Client: The target is a bacterial DUF2750 domain-containing protein: MSQSASQAAIFYRDVESSKKVWTIKDSGGFPAPKNRDGIRAMPFWSSKSRAEIIIKTVKAYKGFEPVELDLNTFYNYWLKILKSHKQLVGINWSGKKAVGYDIPPEHIINWIDKIRDTKNI
The starting antibody Fv is: VH: QVQLVQSGAEVKKPGSSVKVSCKASGGTSDNYEIHWVRQAPGQGLEYLGYINPLYLITNYNEKFKGRVTITADKSTSTAYMELSSLRSEDTAVYYCARDSDDEDDGTLKYWGQGTMVTVSS VL: DVVMTQSPLSLPVTLGQPASISCRSSQSDPRFNAAEHLYWFQQRPGQSPRRLIYKASNRDSGVPDRFSGSGSGTDFTLKISRVEAEDVGVYYCMQDELFTRTFGQGTKLEIK

Where do they meet?

Consultant: The heavy chain lies against the target's helical T73, Y77 and W78 and its loop from D26 to F30. The light chain shares target F30 and W78 and also reaches I39, I81, L82, H85 and Q87. Numbering runs sequentially along each chain. Every structure and binding outcome here is computed, not measured.

Client: The first round is light-chain L98T. The leucine nestles among target I81, L82, H85 and Q87.

Consultant: Predicted affinity falls. Threonine only grazes target R40 and H85, and light-chain D96 and E97 lose their hydrogen bonds to H85. Leucine's nonpolar bulk probably anchors this loop.

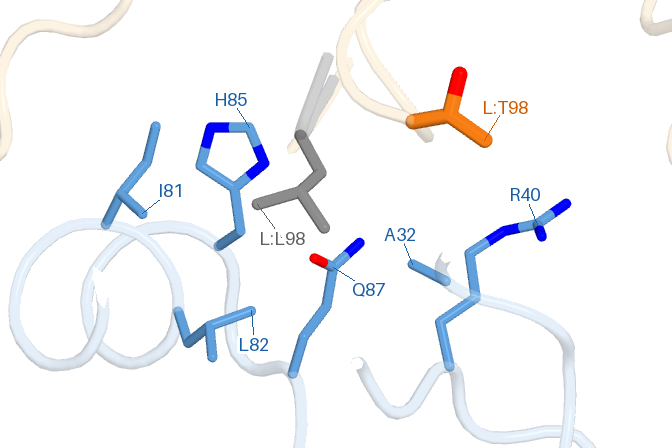
Light-chain L98T, with the old side chain gray, the new one orange, and target residues including I81, L82 and H85 blue. The close-ups each come from a single predicted structure, whose polar contacts are dashed; the text goes by what most predictions agree on, which may be fewer bonds.

Client: What about heavy-chain T58S? The threonine brushes target K25, G29 and F30.

Consultant: It is predicted to stabilize the complex and enters the working design. Serine still brushes target G29 and F30, so the contacts don't explain the gain.

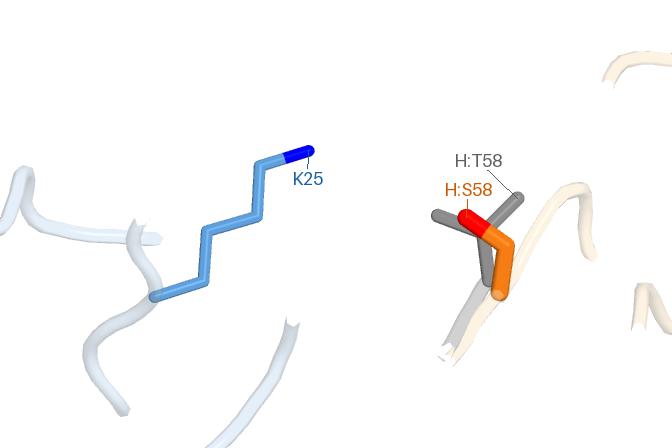
Heavy-chain T58S near target K25.

Client: Light-chain R31 now hydrogen-bonds to the target's D37 backbone and rests against I39. What does R31V do?

Consultant: Predicted affinity holds about level, and arginine stays. Valine keeps the target I39 contact without the hydrogen bond, while heavy-chain E103 leaves target K80. Neither lost contact seems essential.

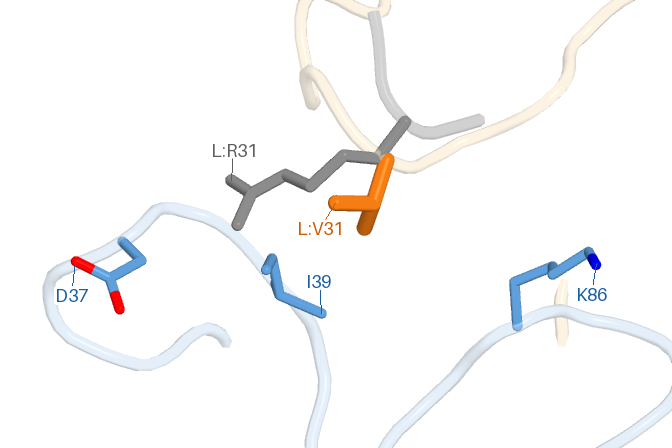
Light-chain R31V with target D37, I39 and K86.

Client: And heavy-chain E33F, where glutamate just reaches target Y77?

Consultant: There is little predicted change, so it isn't kept. The ring meets target Y77 and I81, and heavy-chain N59 gains contact with target G29, but heavy-chain E103 loses target K80. These changes may cancel.

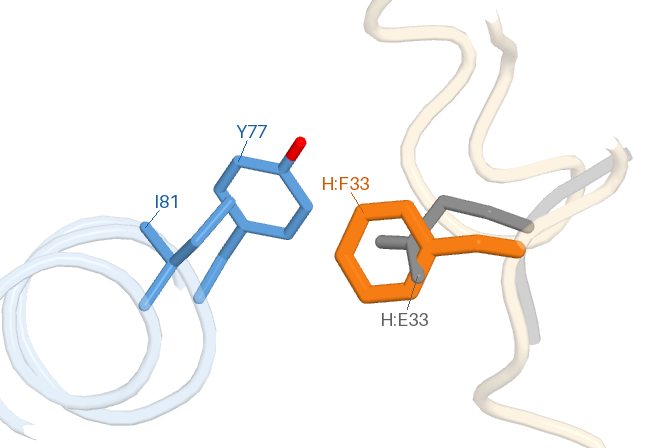
Heavy-chain E33F beside target Y77 and I81.

Client: Light-chain H37 leans on target H85. How does H37F fare?

Consultant: Predicted affinity rises, and the mutation is carried forward. Phenylalanine also leans on target H85, though light-chain R31 loses its bond to the target's D37 backbone. A less polar ring may be easier to bury here.

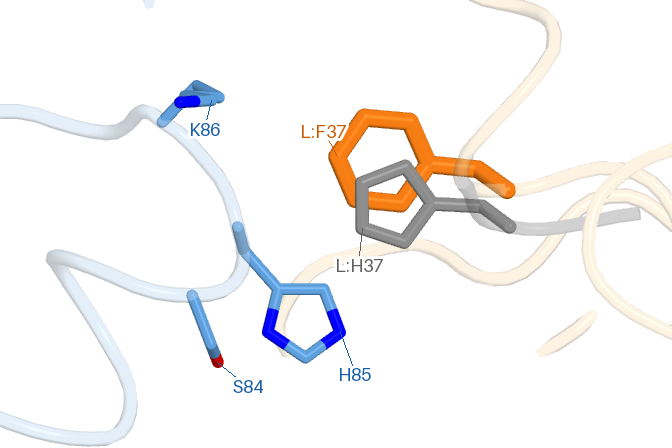
Light-chain H37F with target S84, H85 and K86.

Client: Next is light-chain D96S. The aspartate both packs against and hydrogen-bonds to target H85.

Consultant: Predicted affinity is about the same, so aspartate remains. Serine gives up the packing but keeps the hydrogen bond, which may be the more useful part.

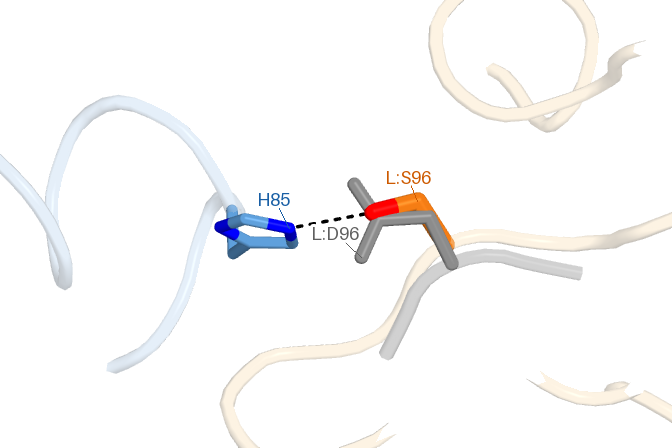
Light-chain D96S beside target H85.

Client: What of light-chain R31V now, when the arginine only rests against target I39?

Consultant: Again predicted affinity hardly moves, and the working design stands. Valine has no consistent target contact, suggesting this position contributes little.

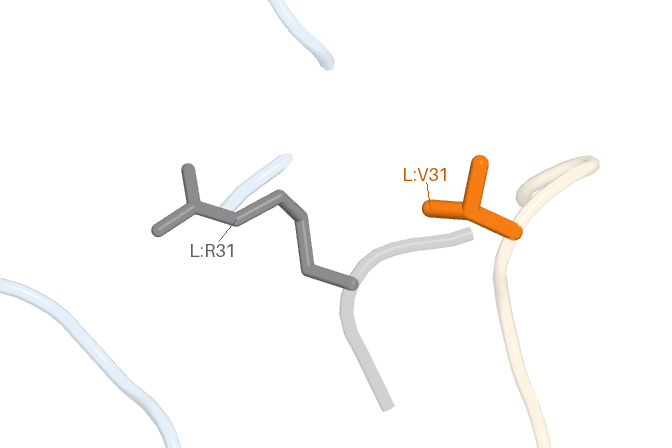
Light-chain R31V, with the old binder overlaid on the new pose.

Client: Light-chain D96E replaces the same aspartate that touches and bonds to target H85.

Consultant: This is predicted to stabilize the complex and joins the working design. Glutamate keeps both interactions. Its extra methylene may allow a better approach to the histidine.

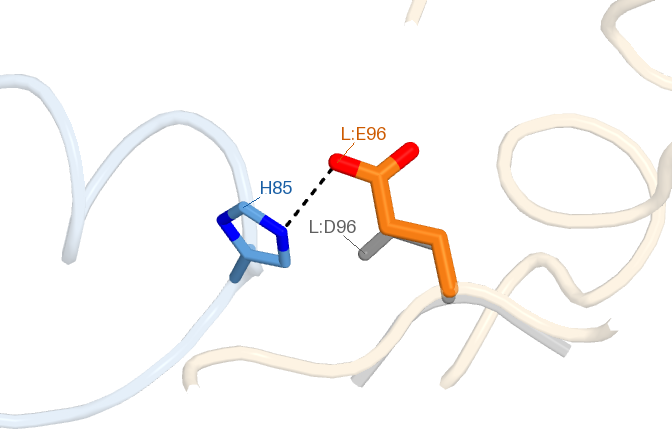
Light-chain D96E beside target H85.

Client: Heavy-chain N52 sits against target Y77. What happens with N52I?

Consultant: Predicted affinity falls sharply. Isoleucine still meets target Y77, but light-chain E36 loses a salt bridge to target K86, and the light-chain E97 backbone loses its bond to target H85. The branched side chain may shift how the whole antibody sits.

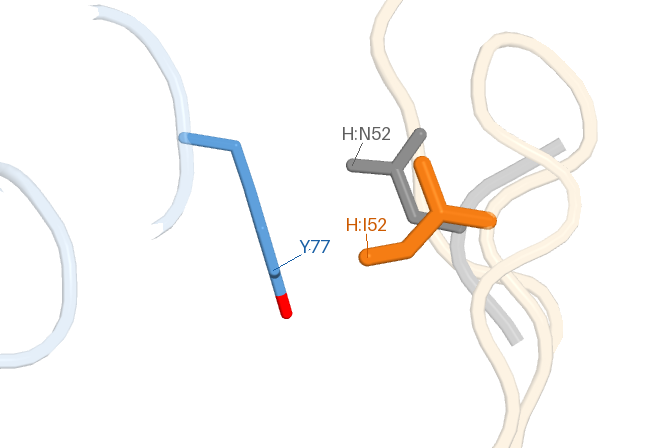
Heavy-chain N52I beside target Y77.

Client: And light-chain F99V? The phenylalanine lies against target F30 and W78.

Consultant: It is predicted to destabilize the complex severely. Valine scarcely reaches target W78, and new contacts from heavy-chain K65 and G66 to target S27 don't compensate. It is probably too small for this aromatic patch.

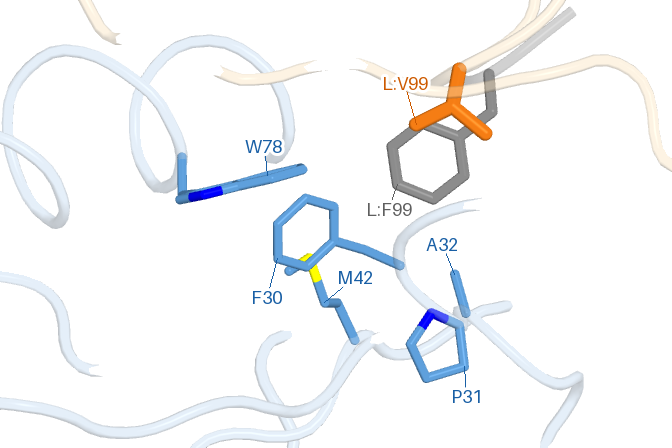
Light-chain F99V with target residues including F30 and W78.

Client: Then light-chain F99W, replacing that same ring against target F30 and W78?

Consultant: Predicted affinity falls. Tryptophan touches target A32, M42, W78 and I81 but gives up F30, and light-chain L98 loses target I81. The larger ring seems to crowd its neighbour.

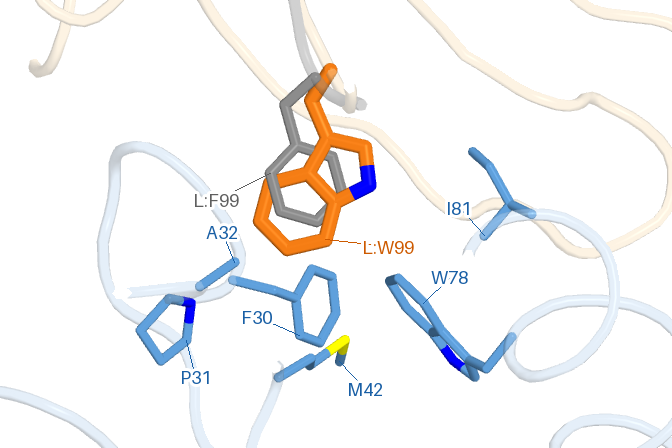
Light-chain F99W with target residues including F30, M42, W78 and I81.

Client: Heavy-chain Y55 spans target T73 and Y77. What about Y55I?

Consultant: That mutation is predicted to destabilize the complex. Isoleucine reaches only target Y77, which heavy-chain N52 no longer packs against. The broad tyrosine ring probably covers this helix better.

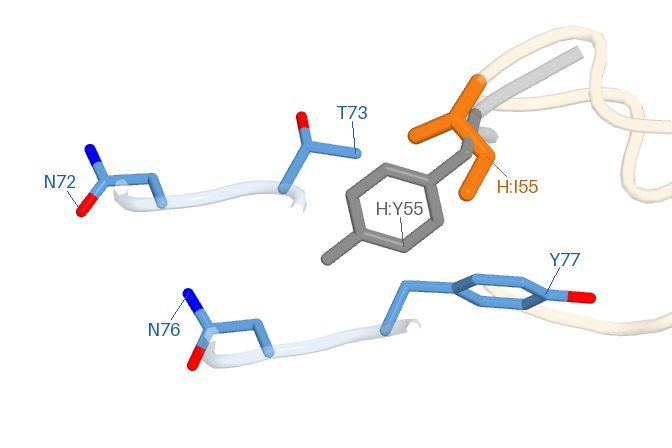
Heavy-chain Y55I with target N72, T73, N76 and Y77.

Client: How does heavy-chain N52L do, at the asparagine touching target Y77?

Consultant: Predicted affinity falls, though less than with isoleucine. Leucine keeps the contact, and heavy-chain E33 gains a hydrogen bond to target Y77. Both substitutions suggest that a compact polar residue fits better than an aliphatic one.

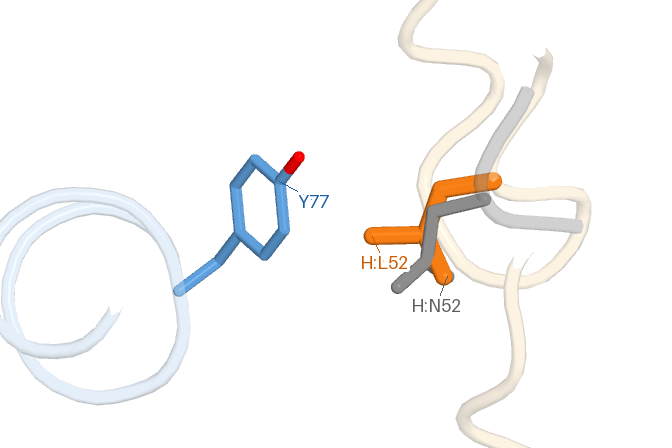
Heavy-chain N52L beside target Y77.

Client: Light-chain F99R puts a charge where the ring meets target F30 and W78.

Consultant: The result is a steep fall in predicted affinity. Arginine bonds to the target's G28 backbone, but the aromatic packing goes, as does the light-chain E97 backbone bond to target H85. A polar contact apparently cannot replace the ring.

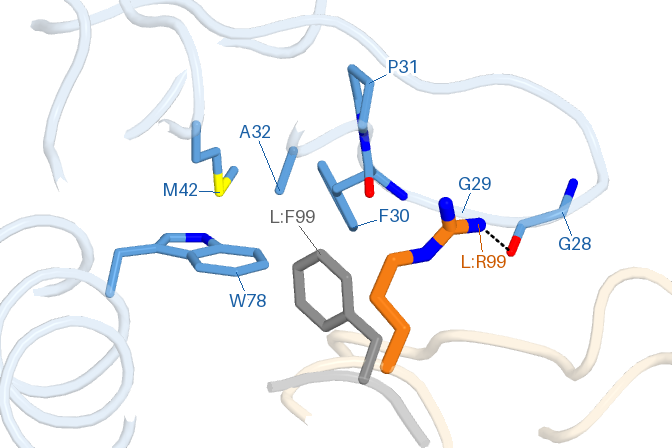
Light-chain F99R with target residues including G28, F30 and W78.

Client: What does heavy-chain E33M do to the glutamate's faint contact with target Y77?

Consultant: Predicted affinity stays much the same, and glutamate is retained. Methionine packs against target Y77 and I81, and heavy-chain N59 against target G29. As with phenylalanine, added packing here seems to buy little.

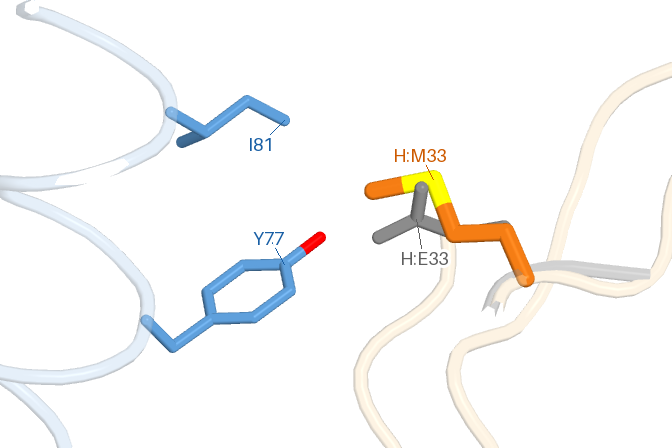
Heavy-chain E33M beside target Y77 and I81.

Client: Light-chain F32 makes no lasting target contact. And F32Y?

Consultant: It is predicted to be roughly neutral and isn't adopted. Tyrosine skims target H85 and Q87, probably too lightly to matter.

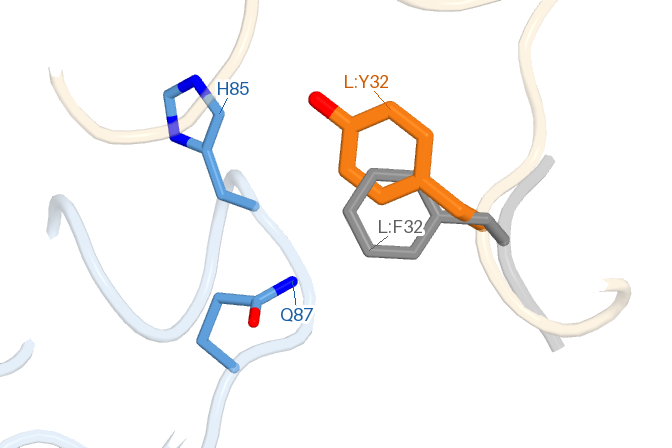
Light-chain F32Y near target H85 and Q87.

Client: Heavy-chain E33D shortens the glutamate that grazes target Y77.

Consultant: Predicted affinity is essentially unchanged, as is the working design. Aspartate also grazes target Y77, and the light-chain E97 backbone bond to target H85 disappears. Losing that bond alone therefore seems insufficient to explain the earlier falls.

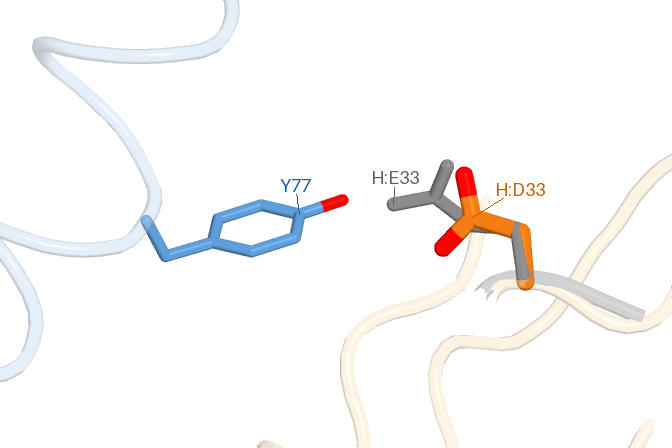
Heavy-chain E33D near target Y77.

Client: Which design comes out best?

Consultant: The one with heavy-chain T58S + light-chain H37F + light-chain D96E. Its predicted affinity is far above the start's, and its interface is modelled with confidence. Its sequence is: VH: QVQLVQSGAEVKKPGSSVKVSCKASGGTSDNYEIHWVRQAPGQGLEYLGYINPLYLISNYNEKFKGRVTITADKSTSTAYMELSSLRSEDTAVYYCARDSDDEDDGTLKYWGQGTMVTVSS VL: DVVMTQSPLSLPVTLGQPASISCRSSQSDPRFNAAEFLYWFQQRPGQSPRRLIYKASNRDSGVPDRFSGSGSGTDFTLKISRVEAEDVGVYYCMQEELFTRTFGQGTKLEIK

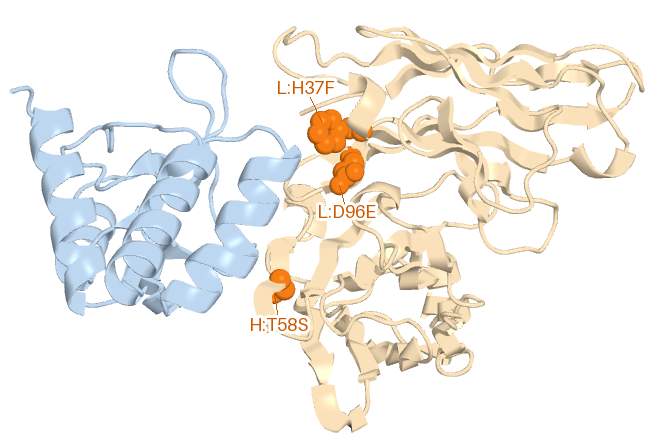
The final complex, with the target pale blue, the binder pale orange, and side chains that differ from the start as orange spheres.

Client: So what does this target want from a binder?

Consultant: The predictions favor closely fitted nonpolar side chains at the centre: light-chain F99 against target F30 and W78, and light-chain L98 among target I81, L82, H85 and Q87. Around target H85, they prefer phenylalanine at light-chain 37 and a hydrogen-bonding glutamate at light-chain 96. Around target Y77, they prefer the ring of heavy-chain Y55 and the small, polar heavy-chain N52. Serine is favored at heavy-chain 58, for unclear reasons.

Heavy-chain Y50, I57, N59, Y60 and K65 also hold the target's helix and loop, and light-chain E36 pairs with target K86, but no round tests them.

The predictions argue against shrinking, enlarging or charging light-chain F99, putting threonine at light-chain 98, or placing branched aliphatic residues at heavy-chain 52 or 55. Heavy-chain 33 and light-chain 31 and 32 tolerate the mutations tried without benefit, so extra contact alone is no reason to expect tighter binding.